Biochemist: What surface does this antibody Fv cover on its target, a Paenibacillus gamma-glutamylcyclotransferase family protein?

Target: MHNVFVYGTLRKGEGNHGLIADAACLAMTASIKGVLIDTGLGYPGLLEGEGEVAGELYVVSDRHLERLDELEEYFGEGDEENEYDRVEVEVRTDGGSTRAWAYYYKKAGYGDAAAGSYPSFPDWKAYRMRG

Starting design: VH: QVQLQQSGPGLVKPSGTLSLTCAVSGASLLDDSYLSWVRQSPGRGLEWIGGILFGVRKFYSPSLKSRVTMSVDQPKNQFSLHLTSVTAADTAVYYCARRDVFDDYWGQGTLVTVSS VL: DIQLTQSPSSLSVSVGDRVTITCRASQAIHKYLAWYQQKPGKAPKLLLYAASSRQSGVPSRFSGSGSGTDFTLTISSLQPEDFATYYCQHQKKNQFFGGGTKVEIK

Modelled complex:
Amino acid sequence: MHNVFVYGTLRKGEGNHGLIADAACLAMTASIKGVLIDTGLGYPGLLEGEGEVAGELYVVSDRHLERLDELEEYFGEGDEENEYDRVEVEVRTDGGSTRAWAYYYKKAGYGDAAAGSYPSFPDWKAYRMRG
Amino acid sequence: QVQLQQSGPGLVKPSGTLSLTCAVSGASLLDDSYLSWVRQSPGRGLEWIGGILFGVRKFYSPSLKSRVTMSVDQPKNQFSLHLTSVTAADTAVYYCARRDVFDDYWGQGTLVTVSS
Amino acid sequence: DIQLTQSPSSLSVSVGDRVTITCRASQAIHKYLAWYQQKPGKAPKLLLYAASSRQSGVPSRFSGSGSGTDFTLTISSLQPEDFATYYCQHQKKNQFFGGGTKVEIK
Repeated sequence: MHNVFVYGTLRKGEGNHGLIADAACLAMTASIKGVLIDTGLGYPGLLEGEGEVAGELYVVSDRHLERLDELEEYFGEGDEENEYDRVEVEVRTDGGSTRAWAYYYKKAGYGDAAAGSYPSFPDWKAYRMRG
Repeated sequence: QVQLQQSGPGLVKPSGTLSLTCAVSGASLLDDSYLSWVRQSPGRGLEWIGGILFGVRKFYSPSLKSRVTMSVDQPKNQFSLHLTSVTAADTAVYYCARRDVFDDYWGQGTLVTVSS
Repeated sequence: DIQLTQSPSSLSVSVGDRVTITCRASQAIHKYLAWYQQKPGKAPKLLLYAASSRQSGVPSRFSGSGSGTDFTLTISSLQPEDFATYYCQHQKKNQFFGGGTKVEIK
């Protein structure tokens, strides 16, 4: 079993949630250090940064994790073909902190999004609903 | 409001290079989420050529990757398409586009004819 | 490469009809599918992204469904301005279009 932090299309009520709908939810309100960008393709990217990213915490099976890796186009550590990298991070909840996997958008020519040169935001659901 | 204005020659000789530029007004390229080029042959469907995320990360259609490049001119707030070794099969209307979750903006389209 | 096959290639319909257009992917693409509308001589216009999310300003009569390989665009009651060609597109790092579906007046 694996802890996974989700911040985008996998969140409850979002389009890809069905991939983890049968997994146990440890926290509906959780956060990690970082920022989100809008990829312009209908989904967010998570980048390193000084902000706080809103999300949800789930416990998933090995089979779930394989499907999530397929969804995020993660082929293994250091693979040049990865769209996202799967990284273990500290997740904050009301019950304290825990370790979980999160999918970071692979940097390919990006600078630090926290520098304010690129539009960024903390919450994918709130971002989508502003329009 | 954000507008995309295309420019470039409408006629290119076979084996030459097709070059188009898209000027963005009403927003900085640094603020643009996704910029792209799409073409449409006469009487045919749409074909994605390539895209640029946040002015830096580039994606290219696999079928065109060996012949296509894209570039950004940040001071002029423009991005460009270059397609080398053109043939009659590259005759099409070419569009530039800008998109995020809220907005979908397109250039006016440029017919480029590859002619003997 | 991912291939997108739209059906039908054309439809003859009347104002008020319910229109259904399908898009089938050659391999699973989850929810990474968009729908565009294009009228003659005009640039395409984004209708839906993430299979079912409407772009800002798109009327509620346009809806999308599907996941994996099979996707549907539905126009619940066709309006005169909806006669156009419709395209599906896979939207990840590679952004392949389907072949299009022309919706014509009967």

Structural biologist: Mostly loops, flanked by strands and helices, mixing aromatic and acidic side chains. All structures and binding effects here come from computation, not measurement. Numbering is sequential along each chain; HC and LC mark the binder's heavy and light chains, and unmarked residues are the target's.

Biochemist: The start has no reliable pose to read contacts from. With HC Leu53Ile and HC Val56Ile, is binding stronger or weaker?

Structural biologist: Far stronger, as predicted, making this the incumbent, our best so far. HC Ile53 rests against Thr39 and Tyr105. HC Ile56 meets Ile37, Tyr105, Lys107 and Tyr118, and pairs backbones with Ala108. Together they probably anchor the loop on a hydrophobic patch.

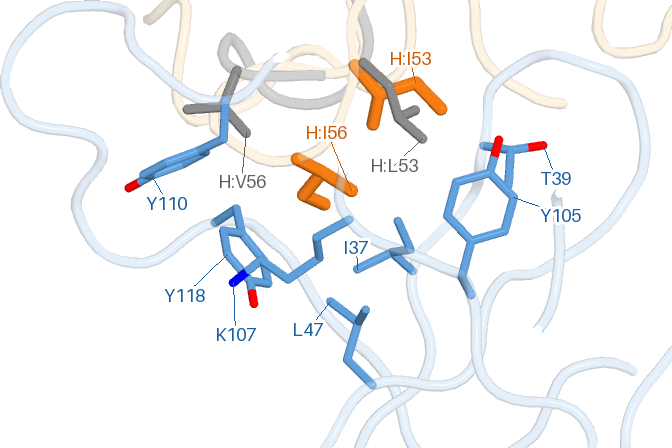
HC Leu53Ile and HC Val56Ile near Ile37, Thr39 and Tyr105, with old side chains gray (overlaid on the new pose), new ones orange and target residues blue. Only one of the repeated predictions is pictured each time, with dashes for its possible hydrogen bonds; a bond that most other predictions lack is treated as absent in the text.

Biochemist: HC Leu30 grazes Tyr118; HC Val101 contacts Asp38 and Tyr127. Do HC Leu30Arg and HC Val101Ala impair binding?

Structural biologist: Yes, severely, in the prediction. Both new residues make only glancing contact, and HC Ile56 loses Ile37 and Ala108. The anchor seems disturbed, though either mutation could be responsible.

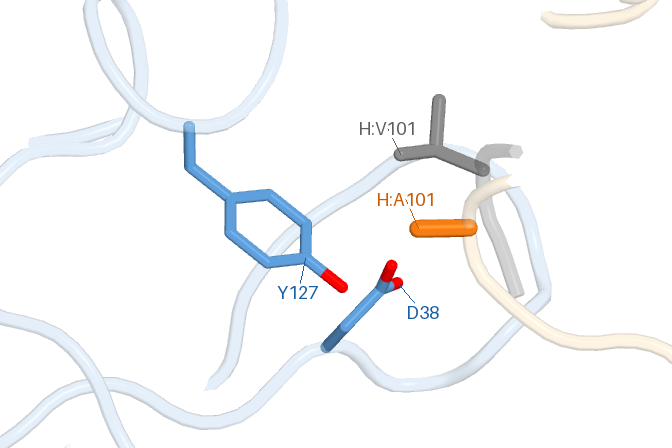
HC Val101Ala beside Asp38 and Tyr127.

Biochemist: HC Phe54 skims Ala113 and Ala114; HC Asp100 lies near Asp38. Does the variant with HC Phe54Val and HC Asp100Asn outperform the incumbent?

Structural biologist: Yes, it is predicted to, and both carry forward. Neither new residue touches much, but HC Phe59 gains Leu41. Removing a negative charge near Asp38 plausibly helps.

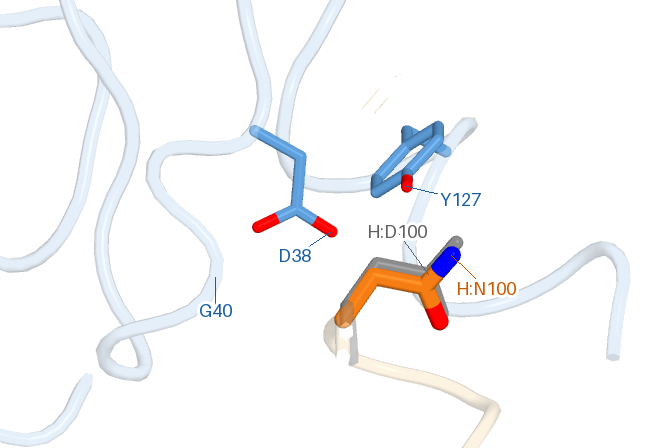
HC Asp100Asn near Asp38, Gly40 and Tyr127.

Biochemist: HC Asp32 also neighbors Asp38 and hydrogen-bonds to Tyr127; LC Tyr32 lies against Tyr43 and Leu71. Are HC Asp32Ser and LC Tyr32Phe a downgrade?

Structural biologist: No, a lateral move by prediction, so the incumbent stays. The serine bonds to Asp38's backbone, and the phenylalanine keeps both partners. Relieved repulsion may offset the lost Tyr127 bond.

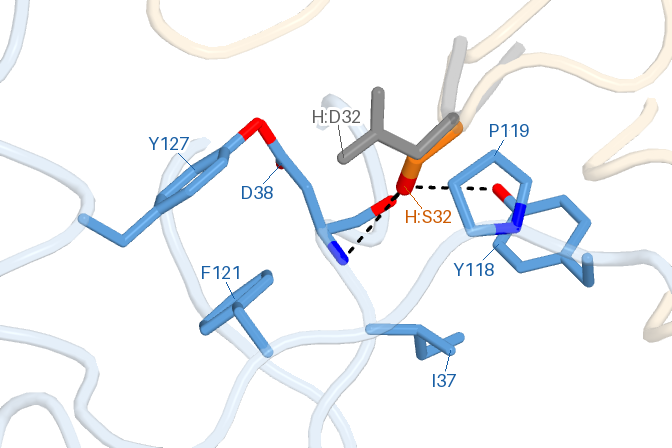
HC Asp32Ser near Asp38, Tyr118 and Tyr127.

Biochemist: LC Lys92 forms a salt bridge with Glu83. Which way does affinity move with LC Lys92Arg, plus HC Val101Asn and LC Tyr32Leu at positions we have discussed?

Structural biologist: Predicted affinity stays about put. The arginine bridges to Glu72 and Glu73 instead, the asparagine keeps the backbone bond to Asp38, and the leucine loses Leu71. Gains and losses may cancel.

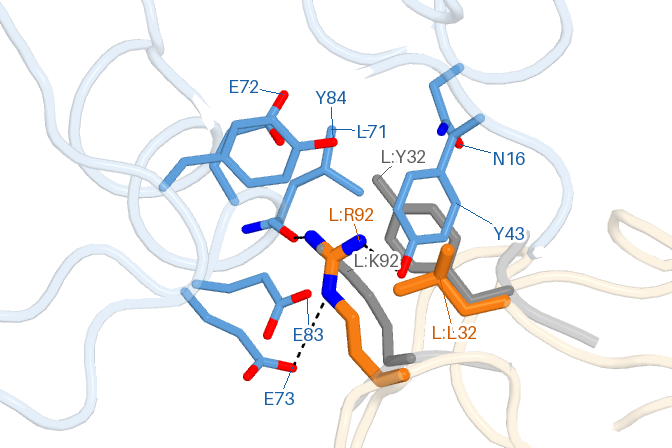
LC Lys92Arg and LC Tyr32Leu near Tyr43, Leu71, Glu72 and Glu73.

Biochemist: HC Phe59 touches Leu41, and LC Lys31 touches Gly15 and Asn16. Are HC Phe59Tyr, LC Lys31Ile and LC Lys92Pro deleterious?

Structural biologist: No, they are computed as neutral. The isoleucine keeps its neighbors. Proline gives up the Glu83 salt bridge, but HC Arg57 picks one up, and HC Tyr59 hydrogen-bonds to Glu83 and Tyr105, perhaps compensating.

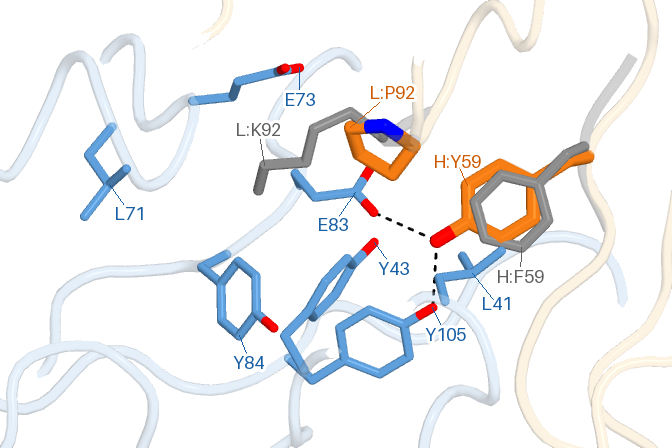
LC Lys92Pro and HC Phe59Tyr near Tyr43, Glu83 and Tyr105.

Biochemist: HC Gly55 brushes Tyr110, HC Ile56 sits against Ile37 and Tyr105, and LC His30 touches Leu71. With HC Gly55Ala, HC Ile56Leu and LC His30Tyr, stronger or weaker?

Structural biologist: Weaker, in the model. The new side chains add contacts with Tyr118, Leu47 and Glu70, respectively, yet HC Lys58 loses its backbone bond to Ala108 and HC Phe59 leaves Leu41. Reshaping the HC loop may spoil its fit.

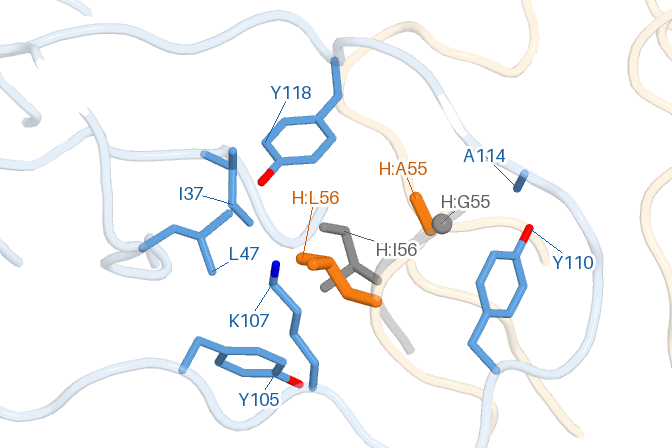
HC Ile56Leu and HC Gly55Ala near Ile37, Leu47 and Tyr118.

Biochemist: Next to that isoleucine, HC Arg57 bonds to the backbones of Asn82 and Lys106; HC Phe102 lies along Tyr127 and Arg128. Do HC Ile56Ala, HC Arg57Trp and HC Phe102Ile impair binding?

Structural biologist: Yes, predicted binding falls steeply, and no trustworthy pose remains. Shrinking the anchor is one suspect, but I cannot separate the three.

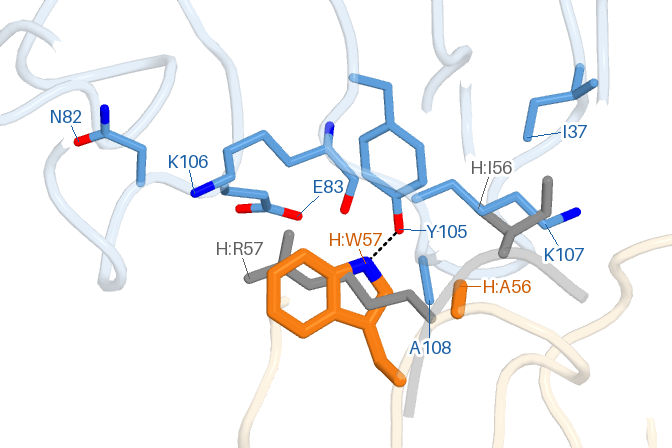
HC Arg57Trp and HC Ile56Ala with Ile37, Asn82 and Tyr105.

Biochemist: HC Asp32 and HC Val101 both contact Asp38; LC Lys31 touches Asn16. Do HC Asp32Ser, HC Val101Gly and LC Lys31Asn beat the incumbent?

Structural biologist: No, they are expected to perform alike. Contacts thin out, but glycine preserves the backbone bond to Asp38. That bond may matter more than the side chain; the much poorer alanine variant lacked it, though it also carried HC Leu30Arg.

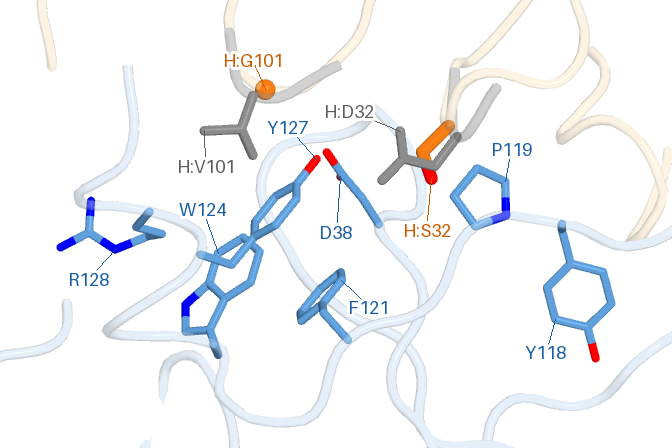
HC Asp32Ser and HC Val101Gly near Asp38, Trp124 and Tyr127.

Biochemist: Back at the residues touching Leu41, Leu71 and Asn16, are HC Phe59Tyr, LC His30Phe and LC Lys31Asn a downgrade?

Structural biologist: No, a predicted upgrade, and the new incumbent. LC Phe30 spans Leu19, Glu70 and Leu71, LC Asn31 hydrogen-bonds to Asn16, and HC Tyr59 to Glu83 and Tyr105. The latter two appeared in neutral variants, hinting at the phenylalanine's hydrophobic cover without isolating it.

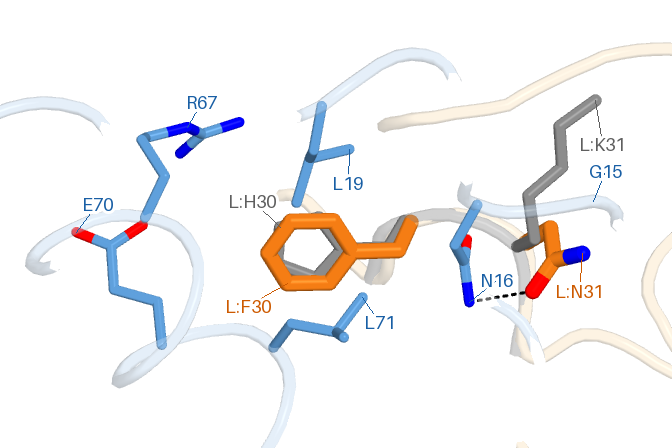
LC His30Phe and LC Lys31Asn near Asn16, Leu19 and Leu71.

Biochemist: HC Ile53 and HC Arg57 both lean on Tyr105; HC Arg99 bonds to Gly40's backbone. Where does affinity go with HC Ile53Ser, HC Arg57Val and HC Arg99Tyr?

Structural biologist: Sharply downward, by prediction. The pose shifts, both arginines' hydrogen bonds vanish, and HC Ile56 leaves Ile37 and Tyr105. The serine's bond to Thr39 probably cannot replace so much.

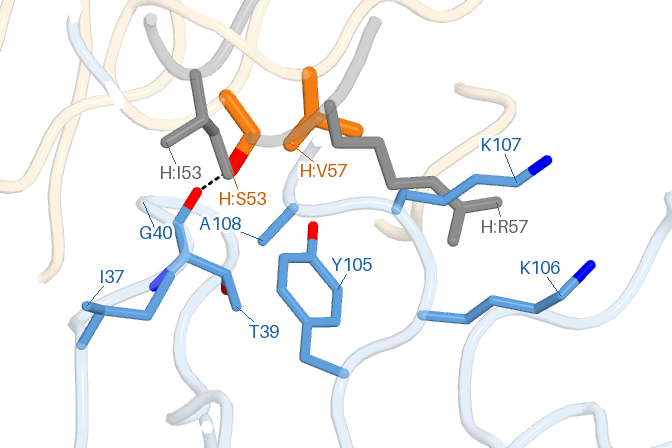
HC Arg57Val and HC Ile53Ser near Thr39 and Tyr105.

Biochemist: HC Ile56 and HC Lys58 pair backbones with Ala108; LC Lys93 bridges to Glu73 and Glu81. Are HC Ile56Ser, HC Lys58Ile and LC Lys93Tyr deleterious?

Structural biologist: Yes, strongly so in the model. Both Ala108 bonds and both salt bridges disappear, and the serine misses Ile37. A small polar residue likely suits that patch poorly, though the lost charges could matter too.

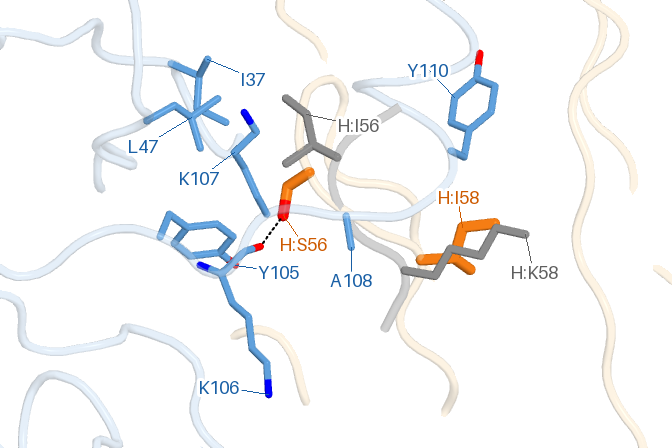
HC Ile56Ser and HC Lys58Ile near Ile37, Tyr105 and Ala108.

Biochemist: HC Ile53 meets Thr39 and Tyr105; HC Gly55's backbone bonds to Tyr110. With HC Ile53Glu and HC Gly55Arg, stronger or weaker?

Structural biologist: Weaker, as computed. The glutamate adds a hydrogen bond to Tyr105 and the arginine one to Ser117, so contacts hardly explain it. Burying charge or losing glycine's flexibility might.

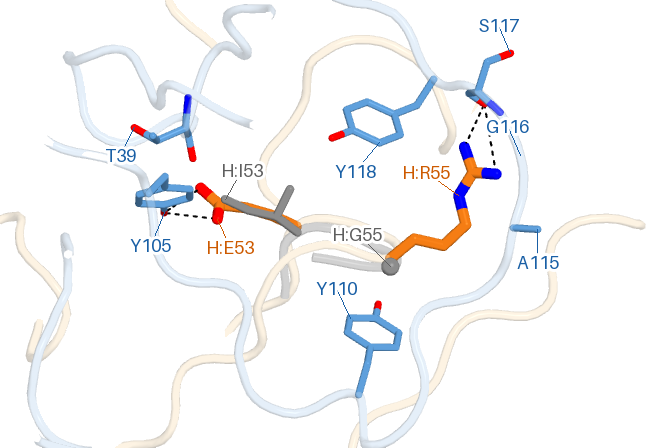
HC Gly55Arg and HC Ile53Glu near Thr39, Tyr105 and Ser117.

Biochemist: HC Asp32 now only grazes Asp38, while HC Arg57 bonds to the backbones of Asn82, Glu83 and Lys106. Do HC Asp32Ser and HC Arg57Ser impair binding?

Structural biologist: No, predicted binding is left intact. HC Ser32 bonds to Asp38's backbone, and HC Ser57 to those of Lys106 and Ala108, although HC Tyr59 loses Leu41 and Glu83. Arginine appears replaceable, perhaps provided hydrogen bonding continues.

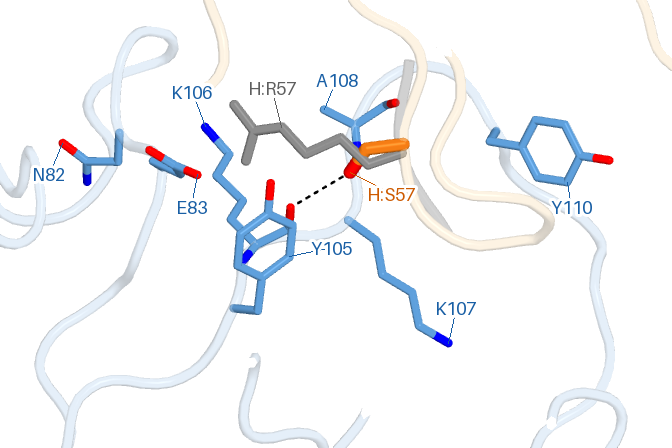
HC Arg57Ser near Glu83, Lys106 and Ala108.

Biochemist: Which design comes out best?

Structural biologist: The one carrying HC Leu53Ile, Phe54Val, Val56Ile, Phe59Tyr and Asp100Asn, with LC His30Phe and Lys31Asn. It is predicted to bind far better than the start, with a confidently modelled interface.

Final design: VH: QVQLQQSGPGLVKPSGTLSLTCAVSGASLLDDSYLSWVRQSPGRGLEWIGGIIVGIRKYYSPSLKSRVTMSVDQPKNQFSLHLTSVTAADTAVYYCARRNVFDDYWGQGTLVTVSS VL: DIQLTQSPSSLSVSVGDRVTITCRASQAIFNYLAWYQQKPGKAPKLLLYAASSRQSGVPSRFSGSGSGTDFTLTISSLQPEDFATYYCQHQKKNQFFGGGTKVEIK

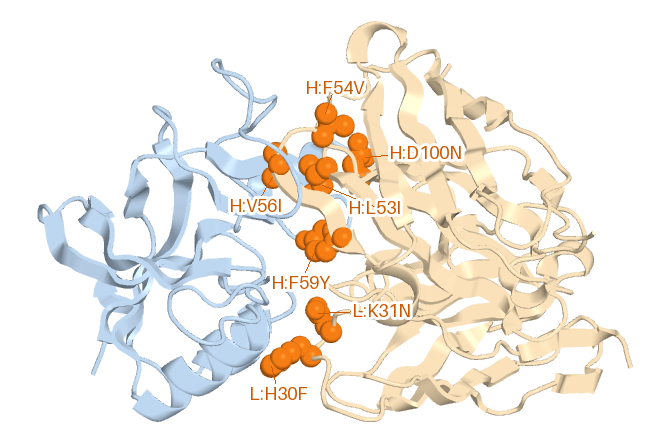
The final complex, target pale blue and binder pale orange, with side chains that differ from the start as orange spheres.

Biochemist: So what does this target want?

Structural biologist: The predictions favor isoleucines at HC 53 and 56 against Ile37, Thr39 and Tyr105, glycine at HC 55, a hydrogen-bonding side chain at HC 57, and intact backbone bonds to Ala108 and Asp38. They also favor neutral HC Asn100 near Asp38, HC Tyr59 by Leu41, and LC Phe30 over Leu19 and Leu71. HC Arg99, HC Phe102 and LC Lys93 look worth keeping, while HC 32 and LC 92 seem tolerant. Avoid small or charged residues at the isoleucine positions, and extra contacts bought at the cost of backbone pairing. Since mutations came in groups, each single-position preference remains an inference.